Designing a minibinder for a Bacteroidales 5-formyltetrahydrofolate cyclo-ligase

The target is 5-formyltetrahydrofolate cyclo-ligase, an enzyme of folate metabolism, from Bacteroidales. The site is made largely of loops, bordered by helices and strands, and mixes hydrophobic and charged side chains.

Target sequence: MDKKEIKKTIRKEIAHLKKNHTMEWQEKMSALILSKLEETDQFRNARSIAIYHAIPGEVQTESFINKWHKAKQLYLPVIENDFLKLQPYHGPDNLKAGVFGILEPASNHPVDVSDISLIIVPGVAFDKNRNRMGRGKGYYDKLLKHSQACKIGICYEFQLIDEVPSESFDVPMDVVITESKVI

Starting binder sequence: SEVSQSEVKELADQWEEFVEDHGDRISSFPENAKKANEAYRQLRKNPDKVSEETFQTLKQLLEQFKKALQ

Modelled complex:
């Protein structure tokens, strides 16, 4: 089985596991994970932080963004010209409707990744060597390759697997945090 | 509920599949993603008590994302 088929199998297994965990469980574990993140020196010392806005099944980040966007300069990812770019976040009042009636951030001046000291990274799976597997579109891989920022992956414990199929060009995380571990 | 449980399950499954395929793009629209996620959670948490408004919110956002992102 080649790496593409292995990754497909892992994605299906993780998706199945997500359905076996209630929304209440996910909210509780997300709070624990983000509390561990807040306790790290990497977070405490960072002034400019890239963080994703969670979608279903990811570690939930909305409360964290609301808590910290005035104390830290937060940047949210946006896809522009097949690259994941980082856009300043100043609060929900700076959003506007886009071409299709979908709200977009009001600021459209993306920042070069070199200005960011910490990137909080989602993924489908991580392993104990801090390798990351994403959705297969390569957006984070391109962003992380060109960044000197500290890279902290966050995930639920069930997303921490024995081995991520990785290539030499893949970027490992500096830290991975689950509800039970910091590795 | 104004909407059948089978319709609720089908829409929730469609959103999950779309998120799996397009999650990184959806995250670029955080307020629409938030609205969709809130509706999705209601469909899963209380499938027998989903209002027509909540159902249509997720359905319309899914259709808008499909048009914009596919």
């Amino acid at each position: 089985m080649d790496k593409k088929e292995i990754k497909k199998t892992i994605r299906k297994e993780i998706a199945h596991l997500k359905k076996n965990h209630t929304m209440e469980w996910q909210e509780k574990m997300s709070a624990l994970i983000l509390s561990k993140l807040e306790e790290t020196d990497q977070f405490r010392n960072a002034r400019s932080i890239a963080i994703y806005h969670a979608i279903p099944g990811e570690v939930q980040t909305e409360s964290f963004i609301n808590k910290w966007h005035k104390a830290k300069q937060l940047y949210l990812p946006v896809i522009e010209n097949d690259f994941l770019k980082l856009q300043p976040y100043h609060g929900p009042d700076n959003l506007k409707a886009g071409v299709f009636g979908i709200l977009e951030p009001a600021s459209n001046h993306p920042v070069d990744v070199s200005d960011i000291s910490l990137i909080i990274v989602p993924g489908v799976a991580f392993d104990k060597n801090r390798n990351r597997m994403g959705r297969g579109k390569g957006y984070y891989d391109k962003l992380l390759k060109h960044s000197q920022a500290c890279k902290i992956g966050i995930c639920y414990e069930f997303q921490l697997i024995d081995e991520v199929p990785s290539e030499s060009f893949d970027v490992p995380m500096d830290v991975v945090i689950t509800e039970s571990k910091v590795i | 509920s104004e909407v059948s449980q089978s319709e609720v399950k089908e829409l929730a499954d469609q959103w999950e599949e779309f998120v799996e395929d397009h999650g990184d793009r959806i995250s670029s629209f955080p307020e629409n993603a938030k609205k969709a996620n809130e509706a999705y959670r209601q469909l899963r948490k209380n499938p027998d008590k989903v209002s027509e408004e909540t159902f249509q919110t997720l359905k319309q956002l899914l259709e808008q994302f499909k048009k914009a992102l596919q």

All structures and outcomes here are predictions from computer models, untested by experiment. The starting binder, with 70 residues and three helices, is the first running best. The model cannot place it on the target with confidence.

1. What does p.Asn32Ser + p.Gln64Gly do to the binder? The original amides, in helices 2 and 3, have no known target partners. Result: The prediction is essentially unchanged, and the running best stays. The placement remains uncertain, so no contacts can be assigned.

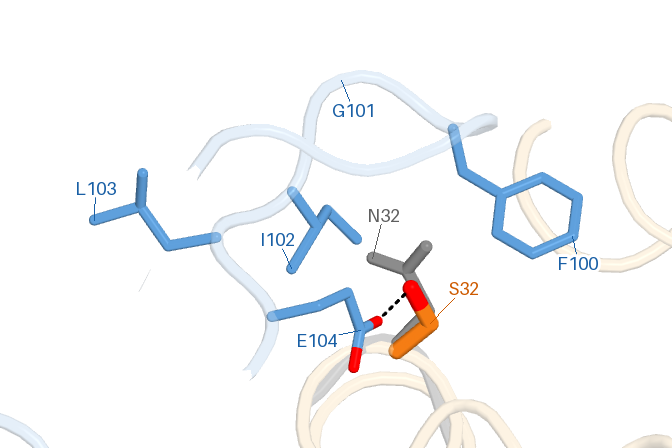
The p.Asn32Ser change with target residues Phe100 to Glu104; in close-ups the old side chain is gray, the new one orange and the target's residues blue. These views use one predicted model apiece and draw its polar contacts as dashes; a bond that most other predictions lack is treated as absent in the text.

2. How does p.Arg25Lys + p.Pro30Ser + p.Arg41Lys fare? Binder Arg25 lies in helix 1 and the others in helix 2, all without reliable contacts. Result: The calculation disfavors it. The charges are preserved and a rigid proline is gone, but no dependable pose shows which change matters.

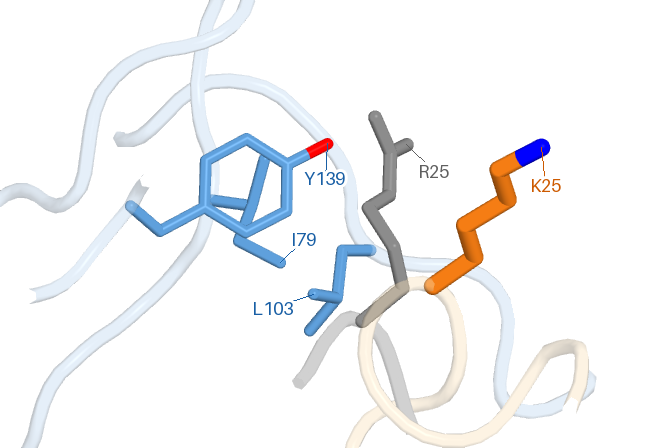
The p.Arg25Lys change with target Ile79, Leu103 and Tyr139.

3. What follows from p.Glu20His + p.Asp21Gly? It removes neighboring acids from binder helix 1, neither with an established partner. Result: The design comes out behind in the prediction, still without a settled position. Glycine may loosen the helix, though its effect is not isolated.

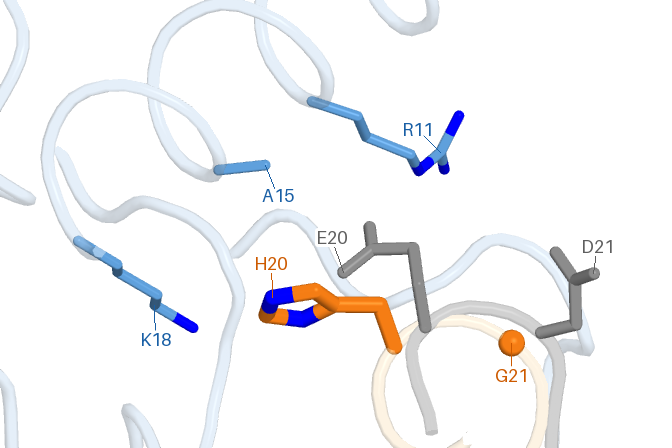
The p.Glu20His + p.Asp21Gly changes with target Arg11, Ala15 and Lys18.

4. What is the effect of p.Asp24Trp + p.Ser28Met + p.Ala68Phe? Small binder residues in helices 1 and 3, their contacts unknown, become larger and hydrophobic. Result: Predicted affinity is lower. The added nonpolar surface produces no well-defined interface.

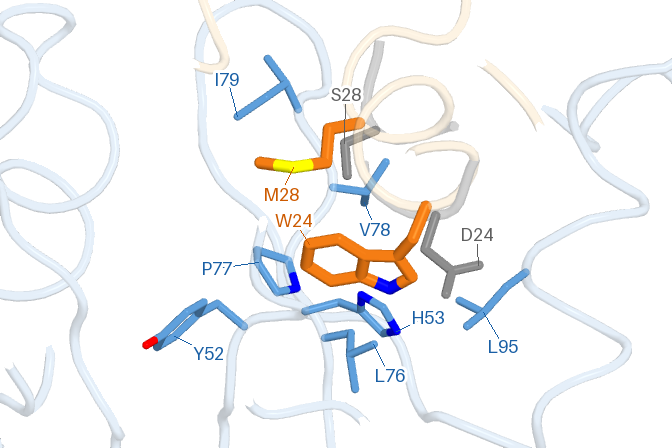
The p.Asp24Trp + p.Ser28Met changes with target His53 and Leu76 to Ile79, the old binder overlaid on the new pose.

5. How does p.Gly23Ala + p.Lys34Asn + p.Phe65Trp compare? It alters a residue in each binder helix, none with a known partner. Result: It is disfavored by the calculation. The binder's position stays unresolved, leaving the loss unexplained.

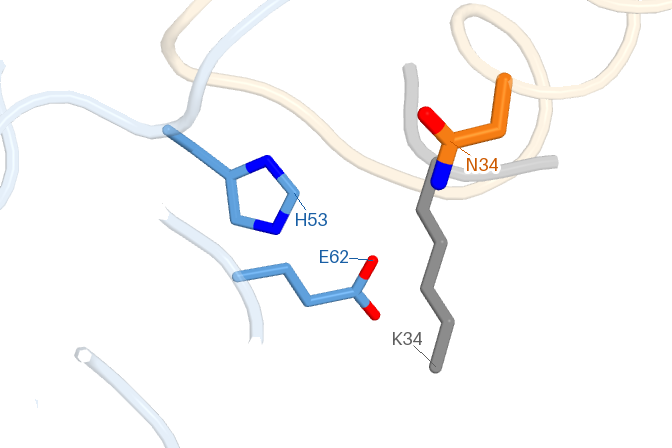
The p.Lys34Asn change with target His53 and Glu62.

6. What happens with p.Phe29Pro? Binder Phe29, in the loop between helices 1 and 2, has no assignable contacts. Result: The change is predicted to destabilize the complex, and the pose remains uncertain. Losing the aromatic ring or constraining the loop beside Pro30 could be responsible.

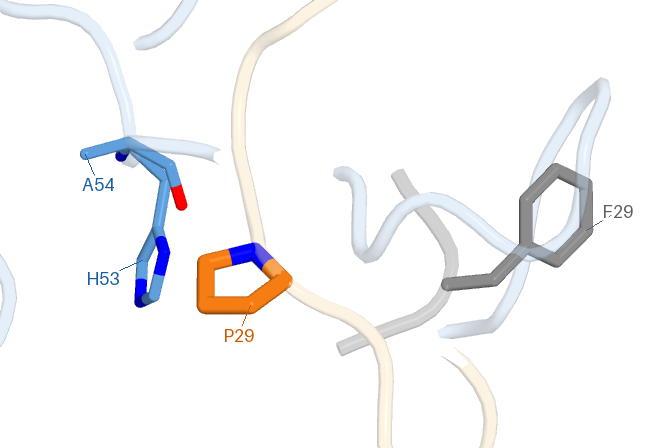
The p.Phe29Pro change with target His53 and Ala54, the old binder overlaid on the new pose.

7. What does the charge reversal p.Glu16Lys do? Binder Glu16 sits in helix 1 with no established partner. Result: Predicted affinity is lower. With no trustworthy placement, the loss cannot be tied to any target charge.

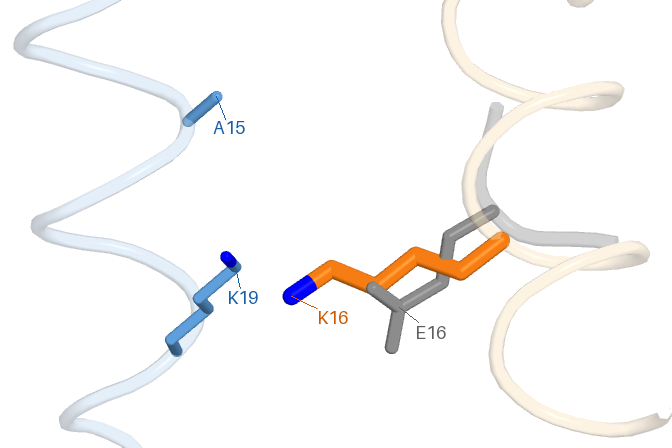
The p.Glu16Lys change with target Ala15 and Lys19.

8. How does p.Pro30Phe fare? Binder Pro30 opens helix 2, and its contacts are unknown. Result: The design falls behind in the prediction and has no dependable pose. Proline often suits the start of a helix, and a bulky ring may fit this turn less well.

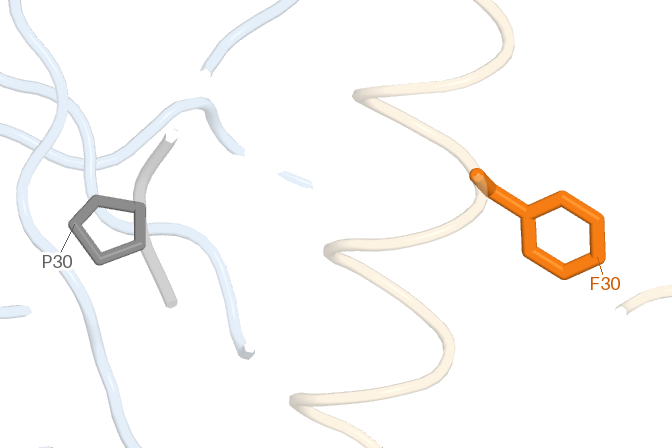
The p.Pro30Phe change, with the old binder overlaid on the new pose and no target residue near enough to draw.

9. What comes of p.Gly23Glu + p.Ser27Thr + p.Phe65Val? The original residues, in binder helices 1 and 3, have no reliable contacts. Result: The calculation disfavors the combination. The placement is still unclear, so contacts offer no explanation.

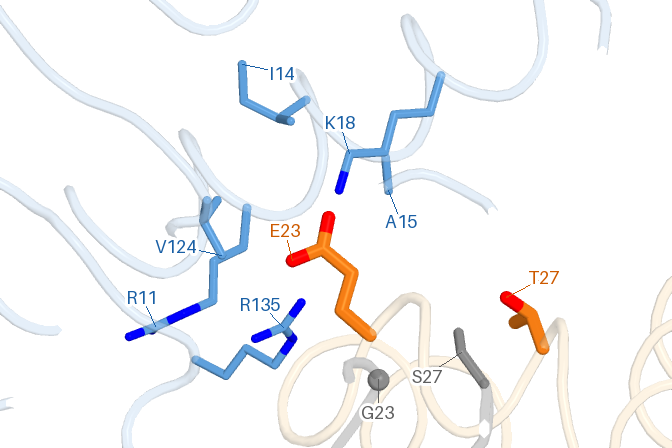
The p.Gly23Glu + p.Ser27Thr changes with target Arg11, Ile14, Lys18 and Arg135, the old binder overlaid on the new pose.

10. What follows from p.Arg25Gln + p.Glu38Arg? It removes a positive charge from binder helix 1 and reverses a negative one in helix 2, both at positions without known partners. Result: The design comes out ahead in the prediction and becomes the running best, now with a confident pose. Binder Gln25 rests against target Ile79 and Tyr139, while binder Arg38 makes no consistent contact. A neutral side chain may suit that largely nonpolar patch, but neither change is tested alone.

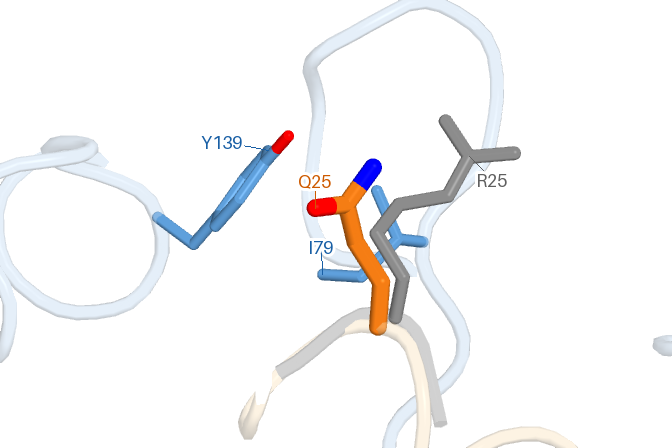
The p.Arg25Gln change with target Ile79 and Tyr139.

11. What does p.Asp24Gln + p.Phe29Asn do? In helix 1, binder Asp24 forms a salt bridge with target Arg135 and lies against Tyr139 and Tyr140, near the like-charged Glu58. The binder's loop residue Phe29 contacts target Leu103, Glu104 and Pro105. Result: Predicted affinity is far lower, and the pose is no longer reliable. Giving up a charge pair and aromatic packing together probably costs too much.

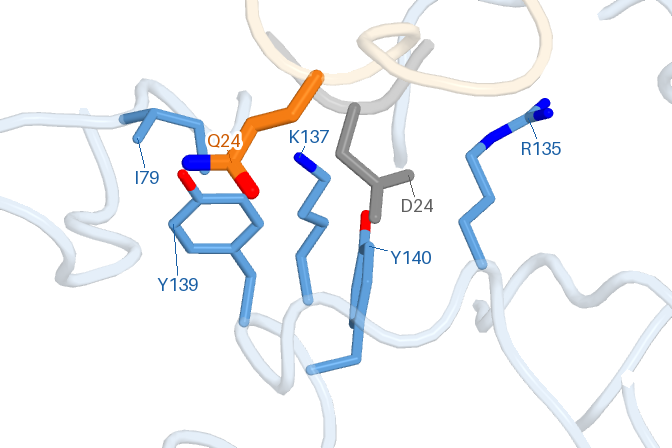
The p.Asp24Gln change with target Arg135, Lys137, Tyr139 and Tyr140, the two designs superimposed.

12. How does p.Glu20Gly + p.Gly23Leu compare? In binder helix 1, Glu20 rests on target Ala15, and Gly23 grazes target Ile55 and Arg135. Result: The calculation strongly disfavors it, and the model can no longer place the binder. Leucine may crowd the site, or the new glycine may weaken the helix.

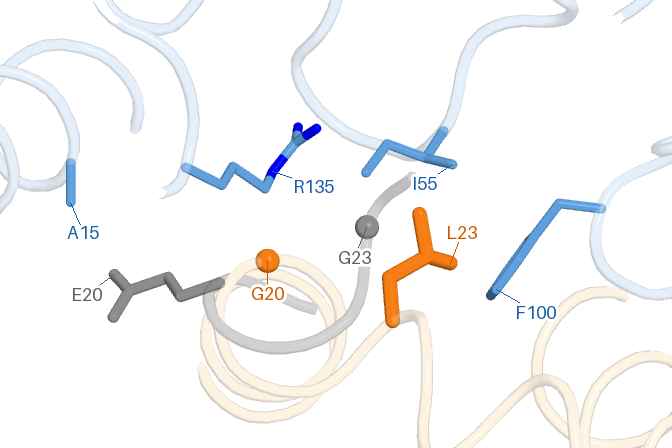
The p.Glu20Gly + p.Gly23Leu changes with target Ala15, Ile55, Phe100 and Arg135.

13. What is the effect of p.Gln25Ala + p.Phe29Leu + p.Pro30Arg? Around the binder's first turn, Gln25 touches target Ile79 and Tyr139, Phe29 touches target Leu103 to Pro105, and Pro30 touches target His53. Result: The design lands far behind in the prediction, with no settled pose. Smaller side chains at 25 and 29 may surrender packing, though the arginine could also contribute.

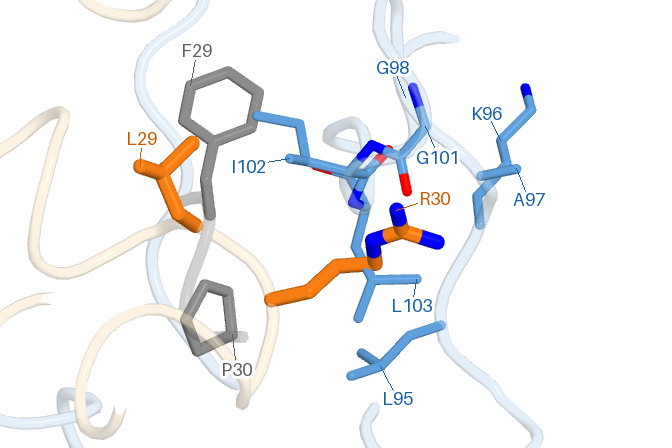
The p.Phe29Leu + p.Pro30Arg changes with target Leu95 to Gly98 and Gly101 to Leu103, the two designs superimposed.

14. What happens with p.Trp15Tyr? Binder Trp15, in helix 1, has no persistent contact with the target. Result: Predicted affinity is far higher, making this the running best. Binder Tyr15 packs against target Pro56, as does binder Val19, while binder Pro30 meets target Leu76 and binder Lys34 meets target His53. Binder Asp24 is no longer close to target Glu58. In exchange, binder Ser28 loses a hydrogen bond to the target's Ile79 backbone, and binder Asn37 leaves Pro56. Aromatic rings pack well on proline, and the smaller ring probably lets the binder settle more snugly.

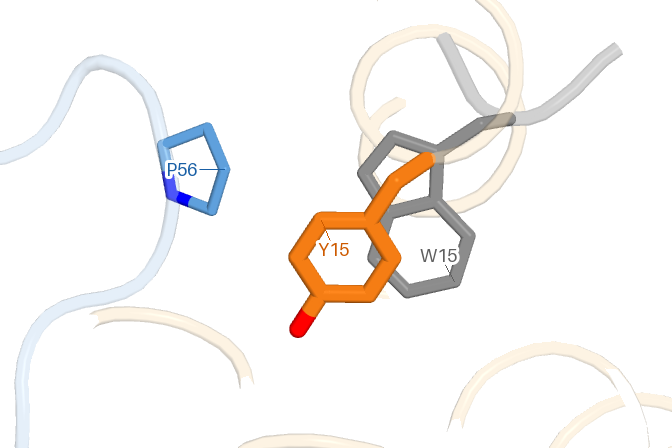
The p.Trp15Tyr change with target Pro56.

15. How does p.Asp24Val fare? Binder Asp24, in helix 1, pairs with target Arg135 and rests on Tyr139. Result: The change is predicted to destabilize the complex greatly. Valine still touches Tyr139 but cannot form the salt bridge. Binder Gln25 and Asn37 lose packing on target Tyr139 and Ile55, respectively. New hydrogen bonds from binder Ser27, Ser28 and Glu31 do not compensate. Because this change stands alone, it suggests that the charge at 24 is important.

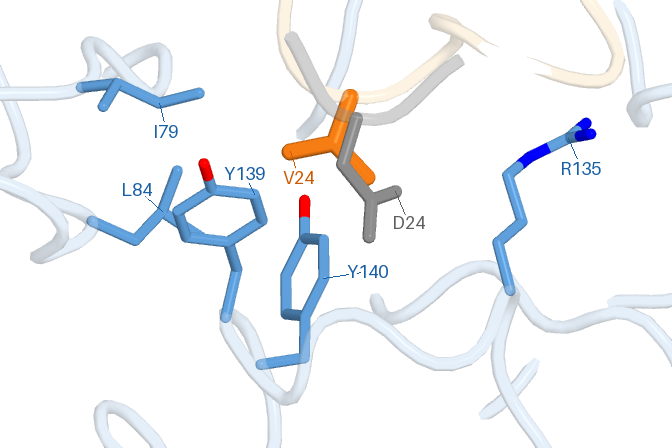
The p.Asp24Val change with target Ile79, Arg135, Tyr139 and Tyr140.

16. What comes of p.Glu20Leu + p.Tyr40Leu + p.Gln64Asp? Binder Glu20 (helix 1) brushes target Ala15 and Arg135, binder Tyr40 (helix 2) lies against target Met23 and Pro56, and binder Gln64 (helix 3) just reaches target Ile102. Result: It is strongly disfavored by the calculation. Binder Leu20 packs on Ala15, Leu40 keeps the tyrosine's partners, and Asp64 packs on Ile102. However, binder Asn37 loses its hydrogen bond to target Gln60 and its contact with Ile55, binder Ser28 leaves target Ile79, and binder Asp24 again nears target Glu58. These shifts may outweigh the added packing, but no single change can be blamed.

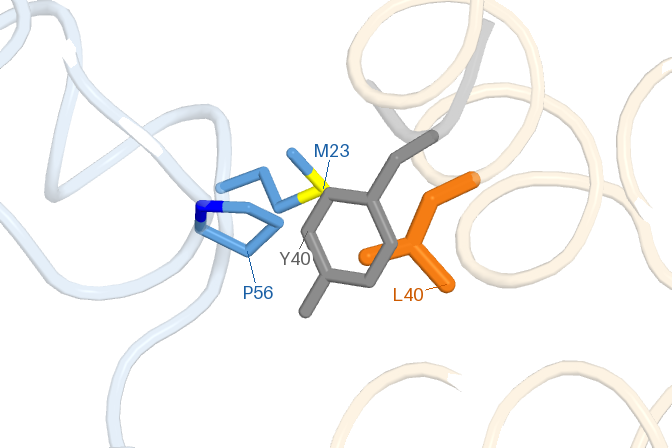
The p.Tyr40Leu change with target Met23 and Pro56.

17. What does p.Ser28Ala + p.Asn32Ser + p.Ala68Lys do? Binder Ser28 (helix 1) touches target Val78 and Ile79. Binder Asn32 (helix 2) rests on target Ile102 and hydrogen-bonds to its backbone, and binder Ala68 (helix 3) grazes target Ile102 and Leu103. Result: The combination is predicted to stabilize the complex and becomes the running best. Binder Ala28 keeps the same hydrophobic partners, Ser32 hydrogen-bonds to target Glu104 and the Gly98 backbone, and Lys68 packs on Leu103. Binder Glu31 and Lys35 gain contacts around target Ala97. The short serine may let this target loop come closer, although credit cannot be divided. The same serine was part of design 1, which showed no gain.

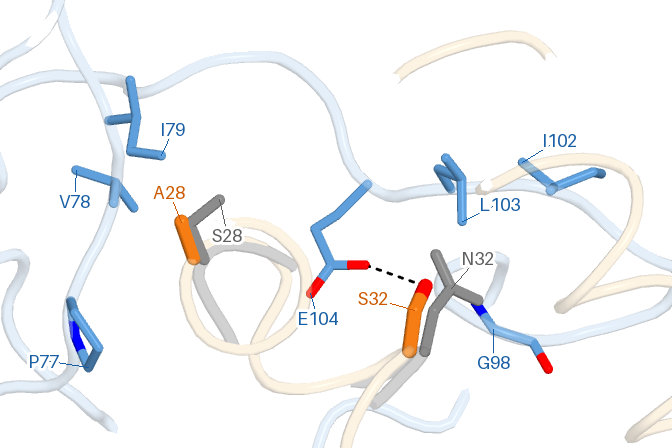
The p.Ser28Ala + p.Asn32Ser changes with target Val78, Ile79, Gly98 and Ile102 to Glu104.

18. How does p.Pro30Gly compare? Binder Pro30, at the start of helix 2, packs against target Leu76. Result: Predicted affinity is about level, and the running best stays. Glycine only skims target His53, and binder Phe29 and Glu31 lose contacts with target Glu104. Binder Glu20 gains a salt bridge to target Lys18, and binder Ser27 a hydrogen bond to the His53 backbone. These gains and losses may roughly cancel.

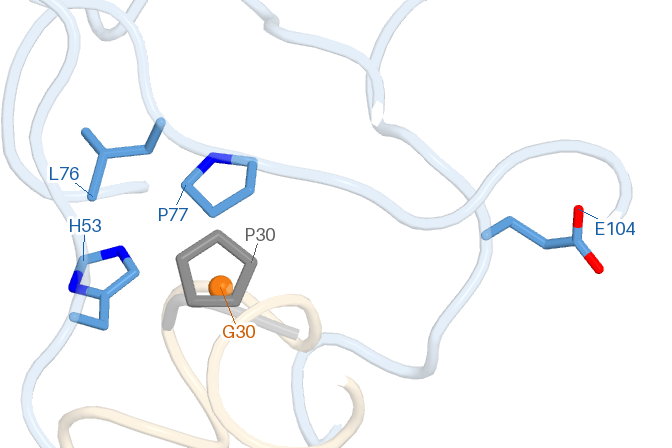
The p.Pro30Gly change with target His53, Leu76, Pro77 and Glu104.

Design 17 is the best overall, far ahead of the start in the prediction and with a confidently modelled interface. It carries p.Trp15Tyr + p.Arg25Gln + p.Ser28Ala + p.Asn32Ser + p.Glu38Arg + p.Ala68Lys.

Final binder sequence: SEVSQSEVKELADQYEEFVEDHGDQISAFPESAKKANRAYRQLRKNPDKVSEETFQTLKQLLEQFKKKLQ

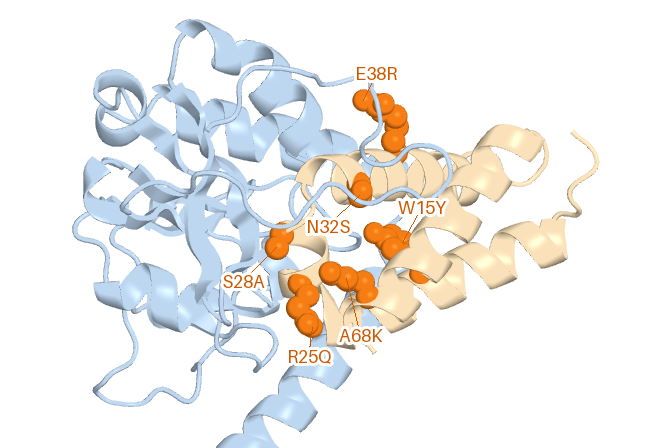
The final complex, with the target pale blue, the binder pale orange and side chains that differ from the start as orange spheres.

What does this target want from a binder? The best-supported preferences in the predictions are tyrosine over tryptophan at binder position 15, against target Pro56, and aspartate at 24, paired with target Arg135. The favored design also sets neutral Gln25 and small Ala28 against the target's Val78, Ile79 and Tyr139 patch. It engages the target loop from Ala97 to Glu104 with aromatic Phe29 and the hydrogen bonds of Glu31, Ser32 and Lys35, while binder Gln64, Phe65 and Lys68 cover target Leu103.

Further along helix 2, binder Asn37 hydrogen-bonds to target Gln60, and Tyr40 covers target Met23 and Pro56. The binder's basic Arg38, Arg41 and Lys45 form salt bridges with the target's acidic Glu27 and Glu62. These roles come from the final model and are not individually tested.

The predictions favor keeping the acid at binder position 24 and the ring at 29, and avoiding phenylalanine at 30, where glycine is tolerated. They also argue against lysine at 16, though that evidence comes from an uncertain pose. Larger residues at 23 and replacements of Glu20 appear only in disfavored combinations, so they call for caution.